Mutating a nanobody against a Chryseobacterium TlpA family protein

The starting design was a nanobody (VHH) modelled against a TlpA disulfide reductase family protein from an unclassified Chryseobacterium.

Target: MKLSEIIKKNKYTMLDFWASWCMPCRAEFPNQRKAYEQYHQKGFEIYAVSLDDTMKSWLKALEKENTPWYNLVDVKGMKGNSTNSYGVNSIPATFLITQNGTIIASGDELRGNGLRKILKNLFK

Starting nanobody: QVQLQESGGGLVQPGGSLRLSCAASGSKGVPSIMGWYRQDPGKGRELVALIESPGITDYAGSVKGRFTISRDNAKNTVYLEMSSLKPEDTAVYYCNAIDRIGPSLFQAFWGQGTQVTVSS

Structure prediction before any mutation:
Amino acid sequence: MKLSEIIKKNKYTMLDFWASWCMPCRAEFPNQRKAYEQYHQKGFEIYAVSLDDTMKSWLKALEKENTPWYNLVDVKGMKGNSTNSYGVNSIPATFLITQNGTIIASGDELRGNGLRKILKNLFK
Amino acid sequence: QVQLQESGGGLVQPGGSLRLSCAASGSKGVPSIMGWYRQDPGKGRELVALIESPGITDYAGSVKGRFTISRDNAKNTVYLEMSSLKPEDTAVYYCNAIDRIGPSLFQAFWGQGTQVTVSS
Repeated sequence: MKLSEIIKKNKYTMLDFWASWCMPCRAEFPNQRKAYEQYHQKGFEIYAVSLDDTMKSWLKALEKENTPWYNLVDVKGMKGNSTNSYGVNSIPATFLITQNGTIIASGDELRGNGLRKILKNLFK
Repeated sequence: QVQLQESGGGLVQPGGSLRLSCAASGSKGVPSIMGWYRQDPGKGRELVALIESPGITDYAGSVKGRFTISRDNAKNTVYLEMSSLKPEDTAVYYCNAIDRIGPSLFQAFWGQGTQVTVSS
């Protein structure tokens, strides 16, 4: 399912650019999982795009992480259309997007407890 | 949107055999990769086998030589032939498909799972 369709179906969508080799990316998955558990049924979705250059590396990471949200890979990595559309030059890169397509938070704002803090205010 | 329907799970004695099937629908063509993962309660999901085409397969070490993955592209179906089954093979088996949704973008899908129980 394309990102634009997911954005329209949810109140808030987090676009997450990561890769199997990105330890800081994977270190955030526990925080992302807690947010997903609390807010997914209220209209929060995660759309995770891996920048791995092989599907094998990506699938091995998914095996270990077992993330419950949308999981995709862009096999062109940083040169793919996904990253170009969002001006991504390095990872981790995250964007919190409203149903209208507006980015309302990104990057460090969404790390640690930041994502759940923002979602708590949005879903009051 | 790809939908996966698994079948063929069940109860079998140690040393026995089962054949799992998974039909994919809703793909614009054949999925690029199909496969099987398994999960015991309280454990992470682990890879069992993947197939892209005949001769392009990958297996978990614990099942190599006992399990054979194959696919029928005309039916959009993946099979897992399991033989010499052991109690350690007891798990929920999830069908997996990797489908192309853009020029370089691929999405992973999993089925609902089918229980395999190996017990005397």

All structures and binding outcomes here came from calculation, and none was measured. Numbering runs sequentially along each chain, without an antibody scheme.

The nanobody sat mainly on its CDR3, where S104, F106 and A108 made backbone hydrogen bonds with target V75, V73 and N71, much like a paired strand. Nanobody I98 lay against target helix residues M55, W58 and L59, while I33 of CDR1 met target M55. Framework Y37 and L47 reached target E63. The start served as the first lead.

1. The mutant with I33P, L50I, I101F and S104V was predicted to bind far more weakly. Valine at 104 kept the backbone bond to target V75 but had no hydroxyl for target D74. P33 only grazed the target helix, and I50, like the leucine before it, hardly reached target L59. F101 added target M1 and K2, while nanobody L105 lost target L72. Any of these changes could have contributed.

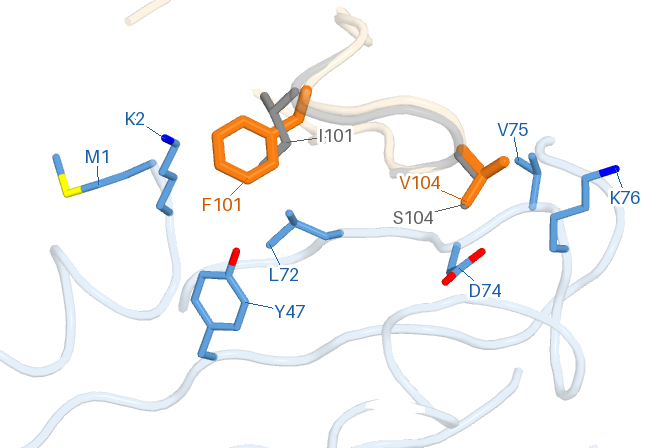
S104V and I101F near target M1, K2, L72, D74 and K76, with old side chains gray, new ones orange and target residues blue. Here and below, any dashes link polar atoms that lie close in one sampled model; the text counts only contacts that most of the models share.

2. With D58S, L105G and F106M, predicted affinity fell steeply. No reliable pose emerged, so the new contacts were unknown. Nanobody D58 had only brushed target K56, but L105 had rested on target L72 and D74, and F106 on target M55 and V75. Removing one side chain and making its neighbor more flexible plausibly unsettled CDR3.

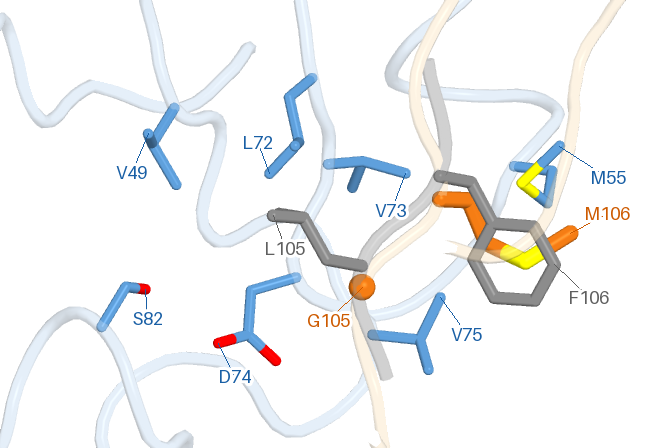
F106M and L105G beside target M55, L72, V73, D74 and V75.

3. L50I, D58Y and L105I together were disfavored by the calculation. Both CDR2 positions lost their faint contacts, with target L59 and K56 respectively, while I105 met target L72 and D74 just as leucine had. These small differences did not explain the outcome well.

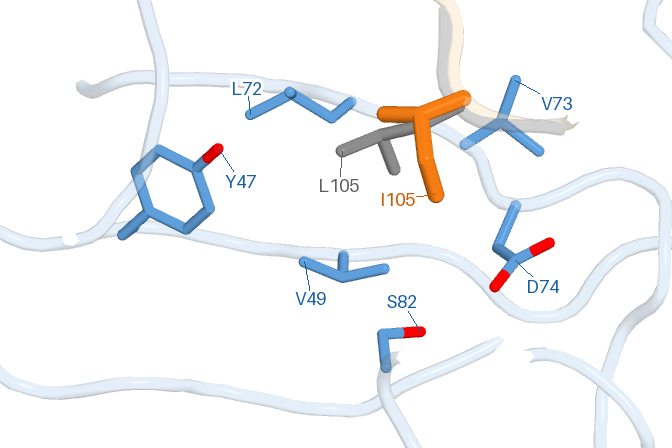
L105I beside target L72, V73 and D74.

4. Combining L50F, D58F, S104K and F106L made predicted binding much weaker. The model could not place this mutant with confidence. It replaced the serine bonded to target D74 and the ring lying on target M55 and V75, and added bulk in CDR2, so the blame could not be assigned.

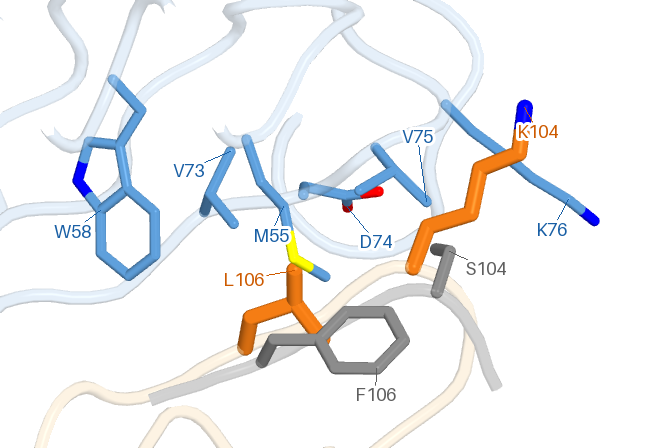
F106L and S104K, with the mutant laid onto the earlier design's pose, near target M55, D74, V75 and K76.

5. Q107A alone was predicted to bind more tightly and became the current lead. Glutamine had hydrogen-bonded to the backbone of target M1 and leaned on target L72, whereas alanine simply nestled against both. The hydrogen bond was apparently dispensable, perhaps because it did little to repay holding a long polar side chain in place.

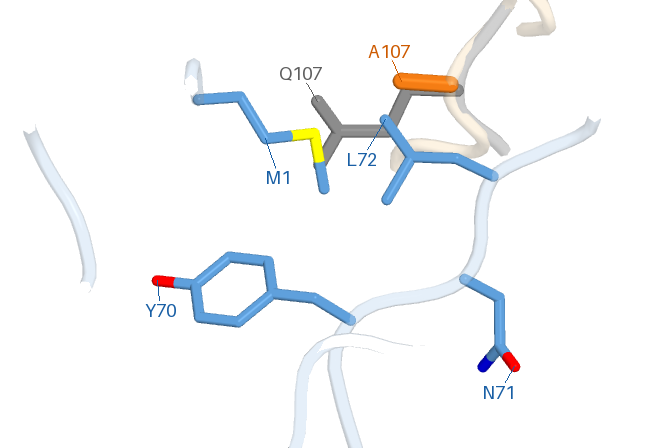
Q107A beside target M1, Y70, N71 and L72.

6. F109N left predicted affinity essentially unchanged, and the Q107A lead stayed. The phenylalanine had lain against target M1, while asparagine found no lasting partner. That contact at the target's N-terminus therefore seemed to be worth little.

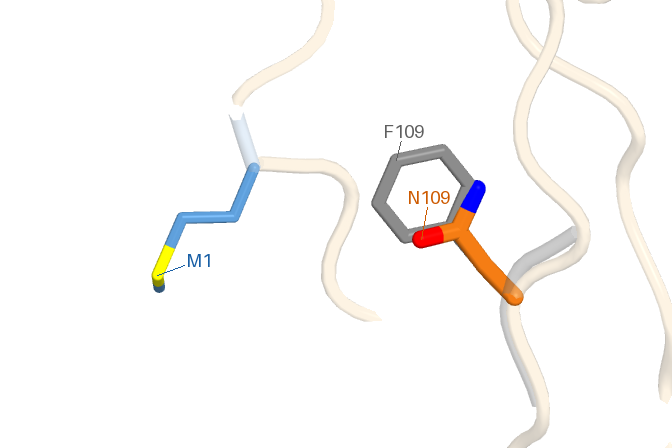
F109N beside target M1.

7. The calculation disfavored the set I33P, S104A, F106W and F109Y. A104 lost the hydrogen bond to target D74, and W106 lay on target M55 and V73 instead of M55 and V75, although both kept their backbone bonds. Position 33 stayed marginal. New hydrogen bonds from nanobody Y109 to the target M1 backbone and from nanobody R45 to target N66 evidently did not compensate.

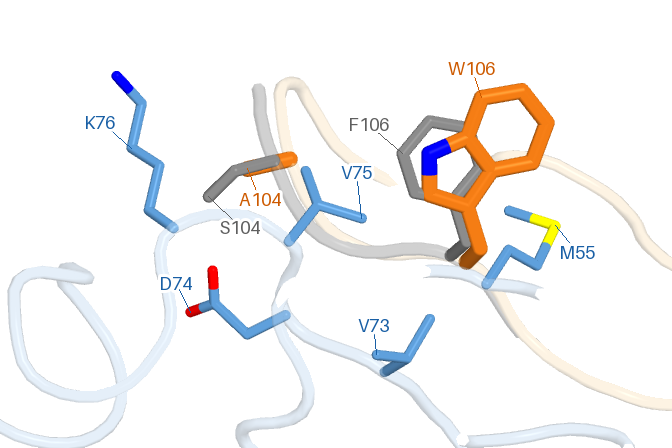
F106W and S104A beside target M55, V73, D74, V75 and K76.

8. Predicted affinity rose with E52D, I98V, P103E and A107I, and all four entered the current lead. Where proline had made no steady contact, E103 formed a salt bridge with target K76. V98 still covered target M55, W58 and L59, I107 kept target L72 but left M1, and position 52 stayed out of contact. Nanobody I33, R45 and F106 gained packing on target L59, N66 and V73, respectively. The charge pair was an appealing explanation, but it was never tested alone.

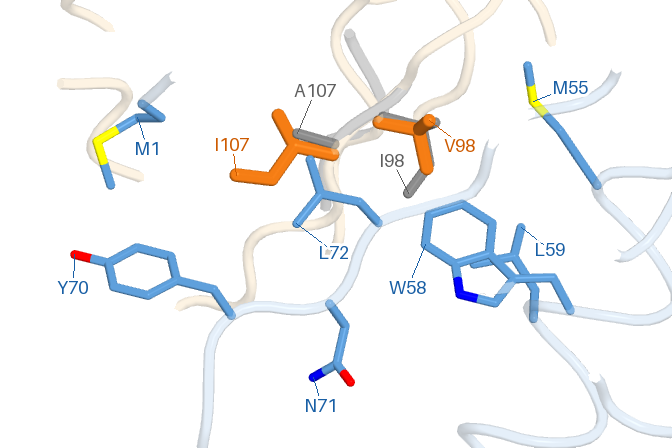
I98V and A107I beside target M1, M55, W58, L59 and L72.

9. The single mutant I33T was predicted to bind more weakly than the current lead. Isoleucine had covered target M55 and L59, but threonine only skimmed M55, and nanobody R45 slipped off target N66. A hydroxyl was probably a poor match for this greasy helix face.

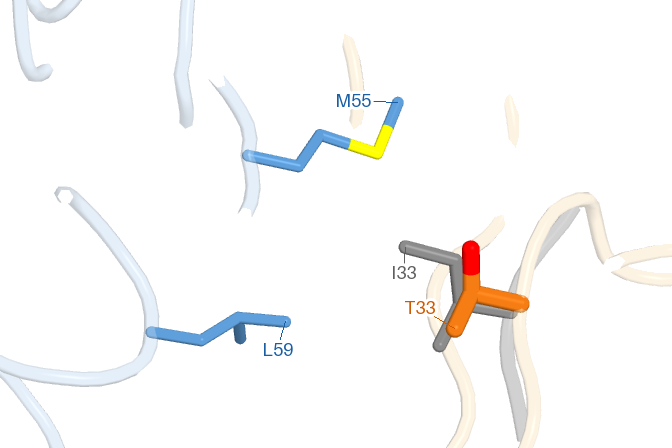
I33T beside target M55 and L59.

10. For I33V, the calculation showed no real difference, so I33 was retained. Valine also lost target L59 and only skimmed M55. Since valine and threonine are nearly the same size, the comparison suggested that polarity, more than lost packing, had hurt the previous mutant.

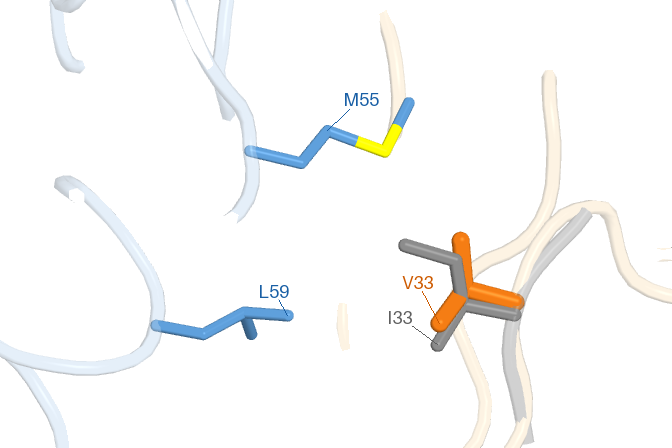
I33V beside target M55 and L59.

11. F106P was heavily disfavored by the calculation. It gave no trustworthy pose, whereas phenylalanine had packed against target M55, V73 and V75 and paired its backbone with V73. Proline lacks both the aromatic ring and a backbone NH, and it fits poorly within a paired strand, so it probably disrupted packing and pairing at once.

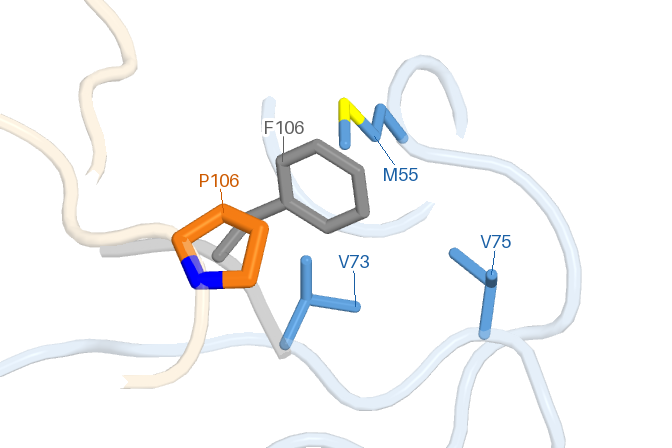
F106P beside target M55, V73 and V75.

12. The mutant carrying P31I, D58E and I101L was predicted to bind more tightly and took over as the current lead. L101 moved from target L72 to M1 and K2, and position 31 remained off the interface. Nanobody D58 had formed a salt bridge with target K56 in the preceding lead, but E58 scarcely reached it, and nanobody I33 lost target L59. With losses alongside the new packing, the contacts did not clearly account for the gain.

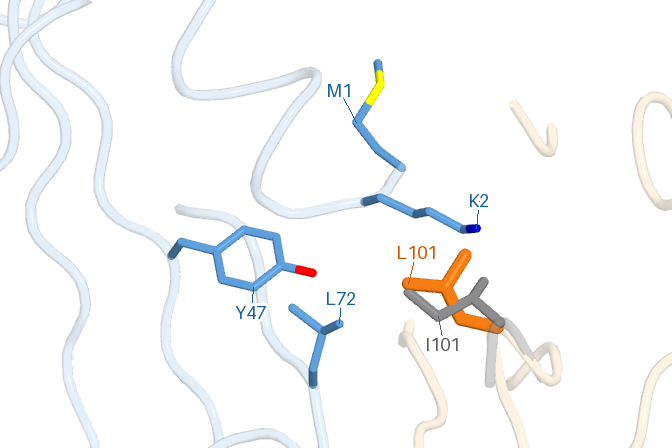
I101L beside target M1, K2, Y47 and L72.

13. M34L, S53D and I107E were together about neutral in the calculation and were not carried forward. Positions 34 and 53 had no steady target contact before or after. E107 kept the packing on target L72 and hydrogen-bonded to the target M1 backbone, as the original glutamine had. In this combination, position 107 tolerated even a charged side chain.

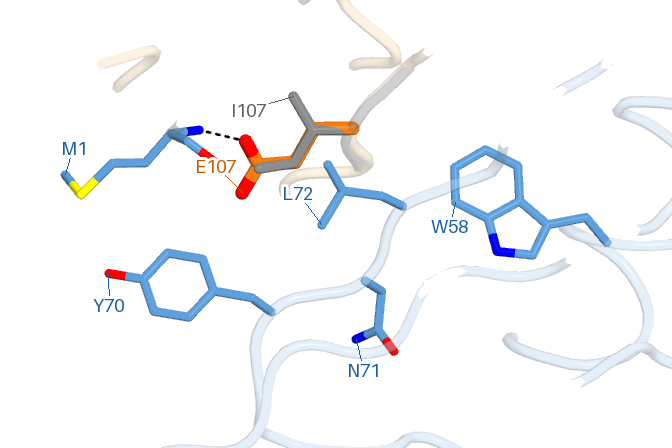
I107E beside target M1, N71 and L72.

14. Predicted affinity dropped sharply with N96F, V98M, S104T and I107F. Locally the changes looked harmless: F96 gained target L59, M98 kept the same helix contacts, T104 kept the bond to target D74, and F107 added target M1. Elsewhere, however, nanobody L47 lost its backbone bond to target E63, E103 its salt bridge to target K76, and F106 its packing on target V73. The combined bulk may have pushed the nanobody out of its seat.

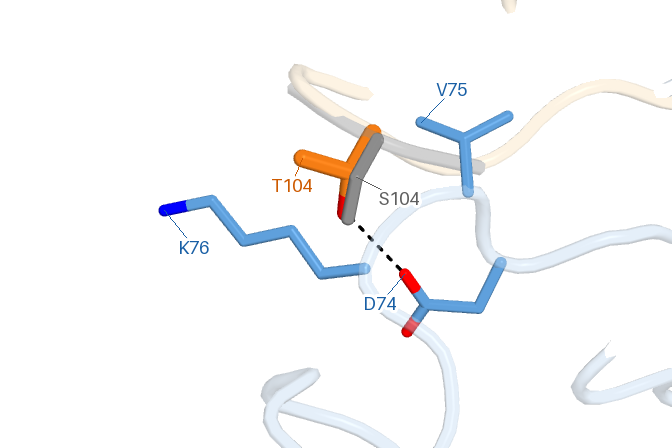
S104T beside target D74, V75 and K76.

15. I33L, E58Q, S104Y and F106L gave a mutant predicted to bind much more weakly, and the lead stood. L33 and L106 kept their predecessors' partners, and Q58 lost a faint contact with target K56. Y104 packed on target V75 and K76 but no longer bonded to D74, and the salt bridge from nanobody E103 to target K76 disappeared. Tyrosine may have crowded that loop, although no mutant isolated it.

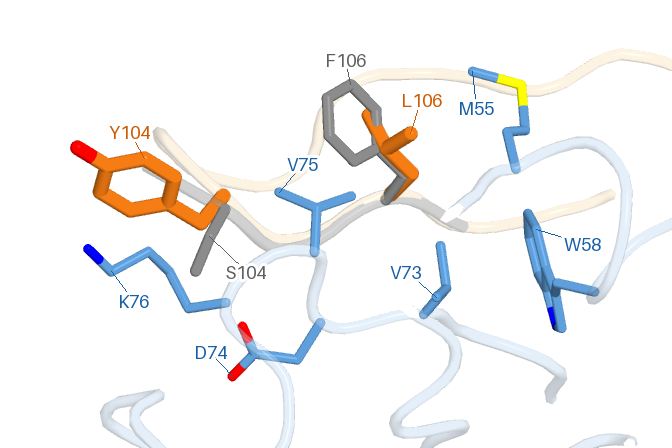
F106L and S104Y beside target M55, V73, D74, V75 and K76.

The best design overall was mutant 12, which was predicted to bind far more tightly than the start. Its net mutations were P31I, E52D, D58E, I98V, I101L, P103E and Q107I, and its interface was modelled with confidence.

Final nanobody: QVQLQESGGGLVQPGGSLRLSCAASGSKGVISIMGWYRQDPGKGRELVALIDSPGITEYAGSVKGRFTISRDNAKNTVYLEMSSLKPEDTAVYYCNAVDRLGESLFIAFWGQGTQVTVSS

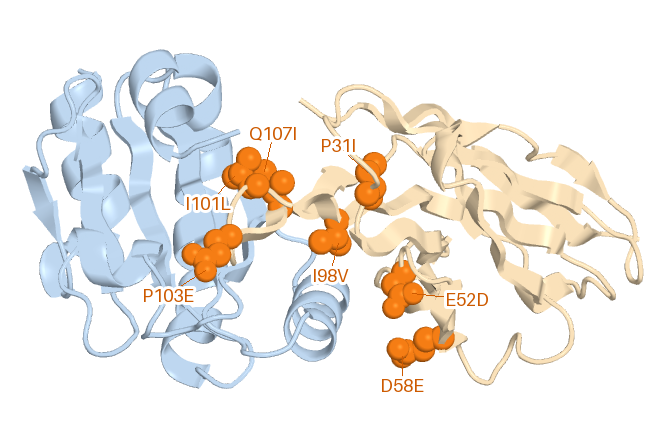
The whole final complex, with the target pale blue, the nanobody pale orange and side chains that differ from the start as orange spheres.

For this target, the predictions favored a CDR3 whose backbone paired with target N71, V73 and V75 through A108, F106 and S104. Every lead kept F106 over target M55 and V75, L105 over target L72 and D74, and the small S104 bonded to target D74. Every mutant altering these three was disfavored, though only F106P was tested alone. The framework contacts of Y37 and L47 with target E63 also remained in the final design.

Against the target's M55, W58 and L59 helix face, the calculation favored modest nonpolar side chains, with isoleucine or valine at nanobody 33 and 98. The improved combinations included a glutamate at 103 facing target K76 and a leucine at 101 against target M1 and K2. Position 107 accepted varied side chains that reached target L72, and 109 did not need its ring. The predictions argued against proline at 106, a polar threonine at 33, and several bulky substitutions at once, even when these added contacts.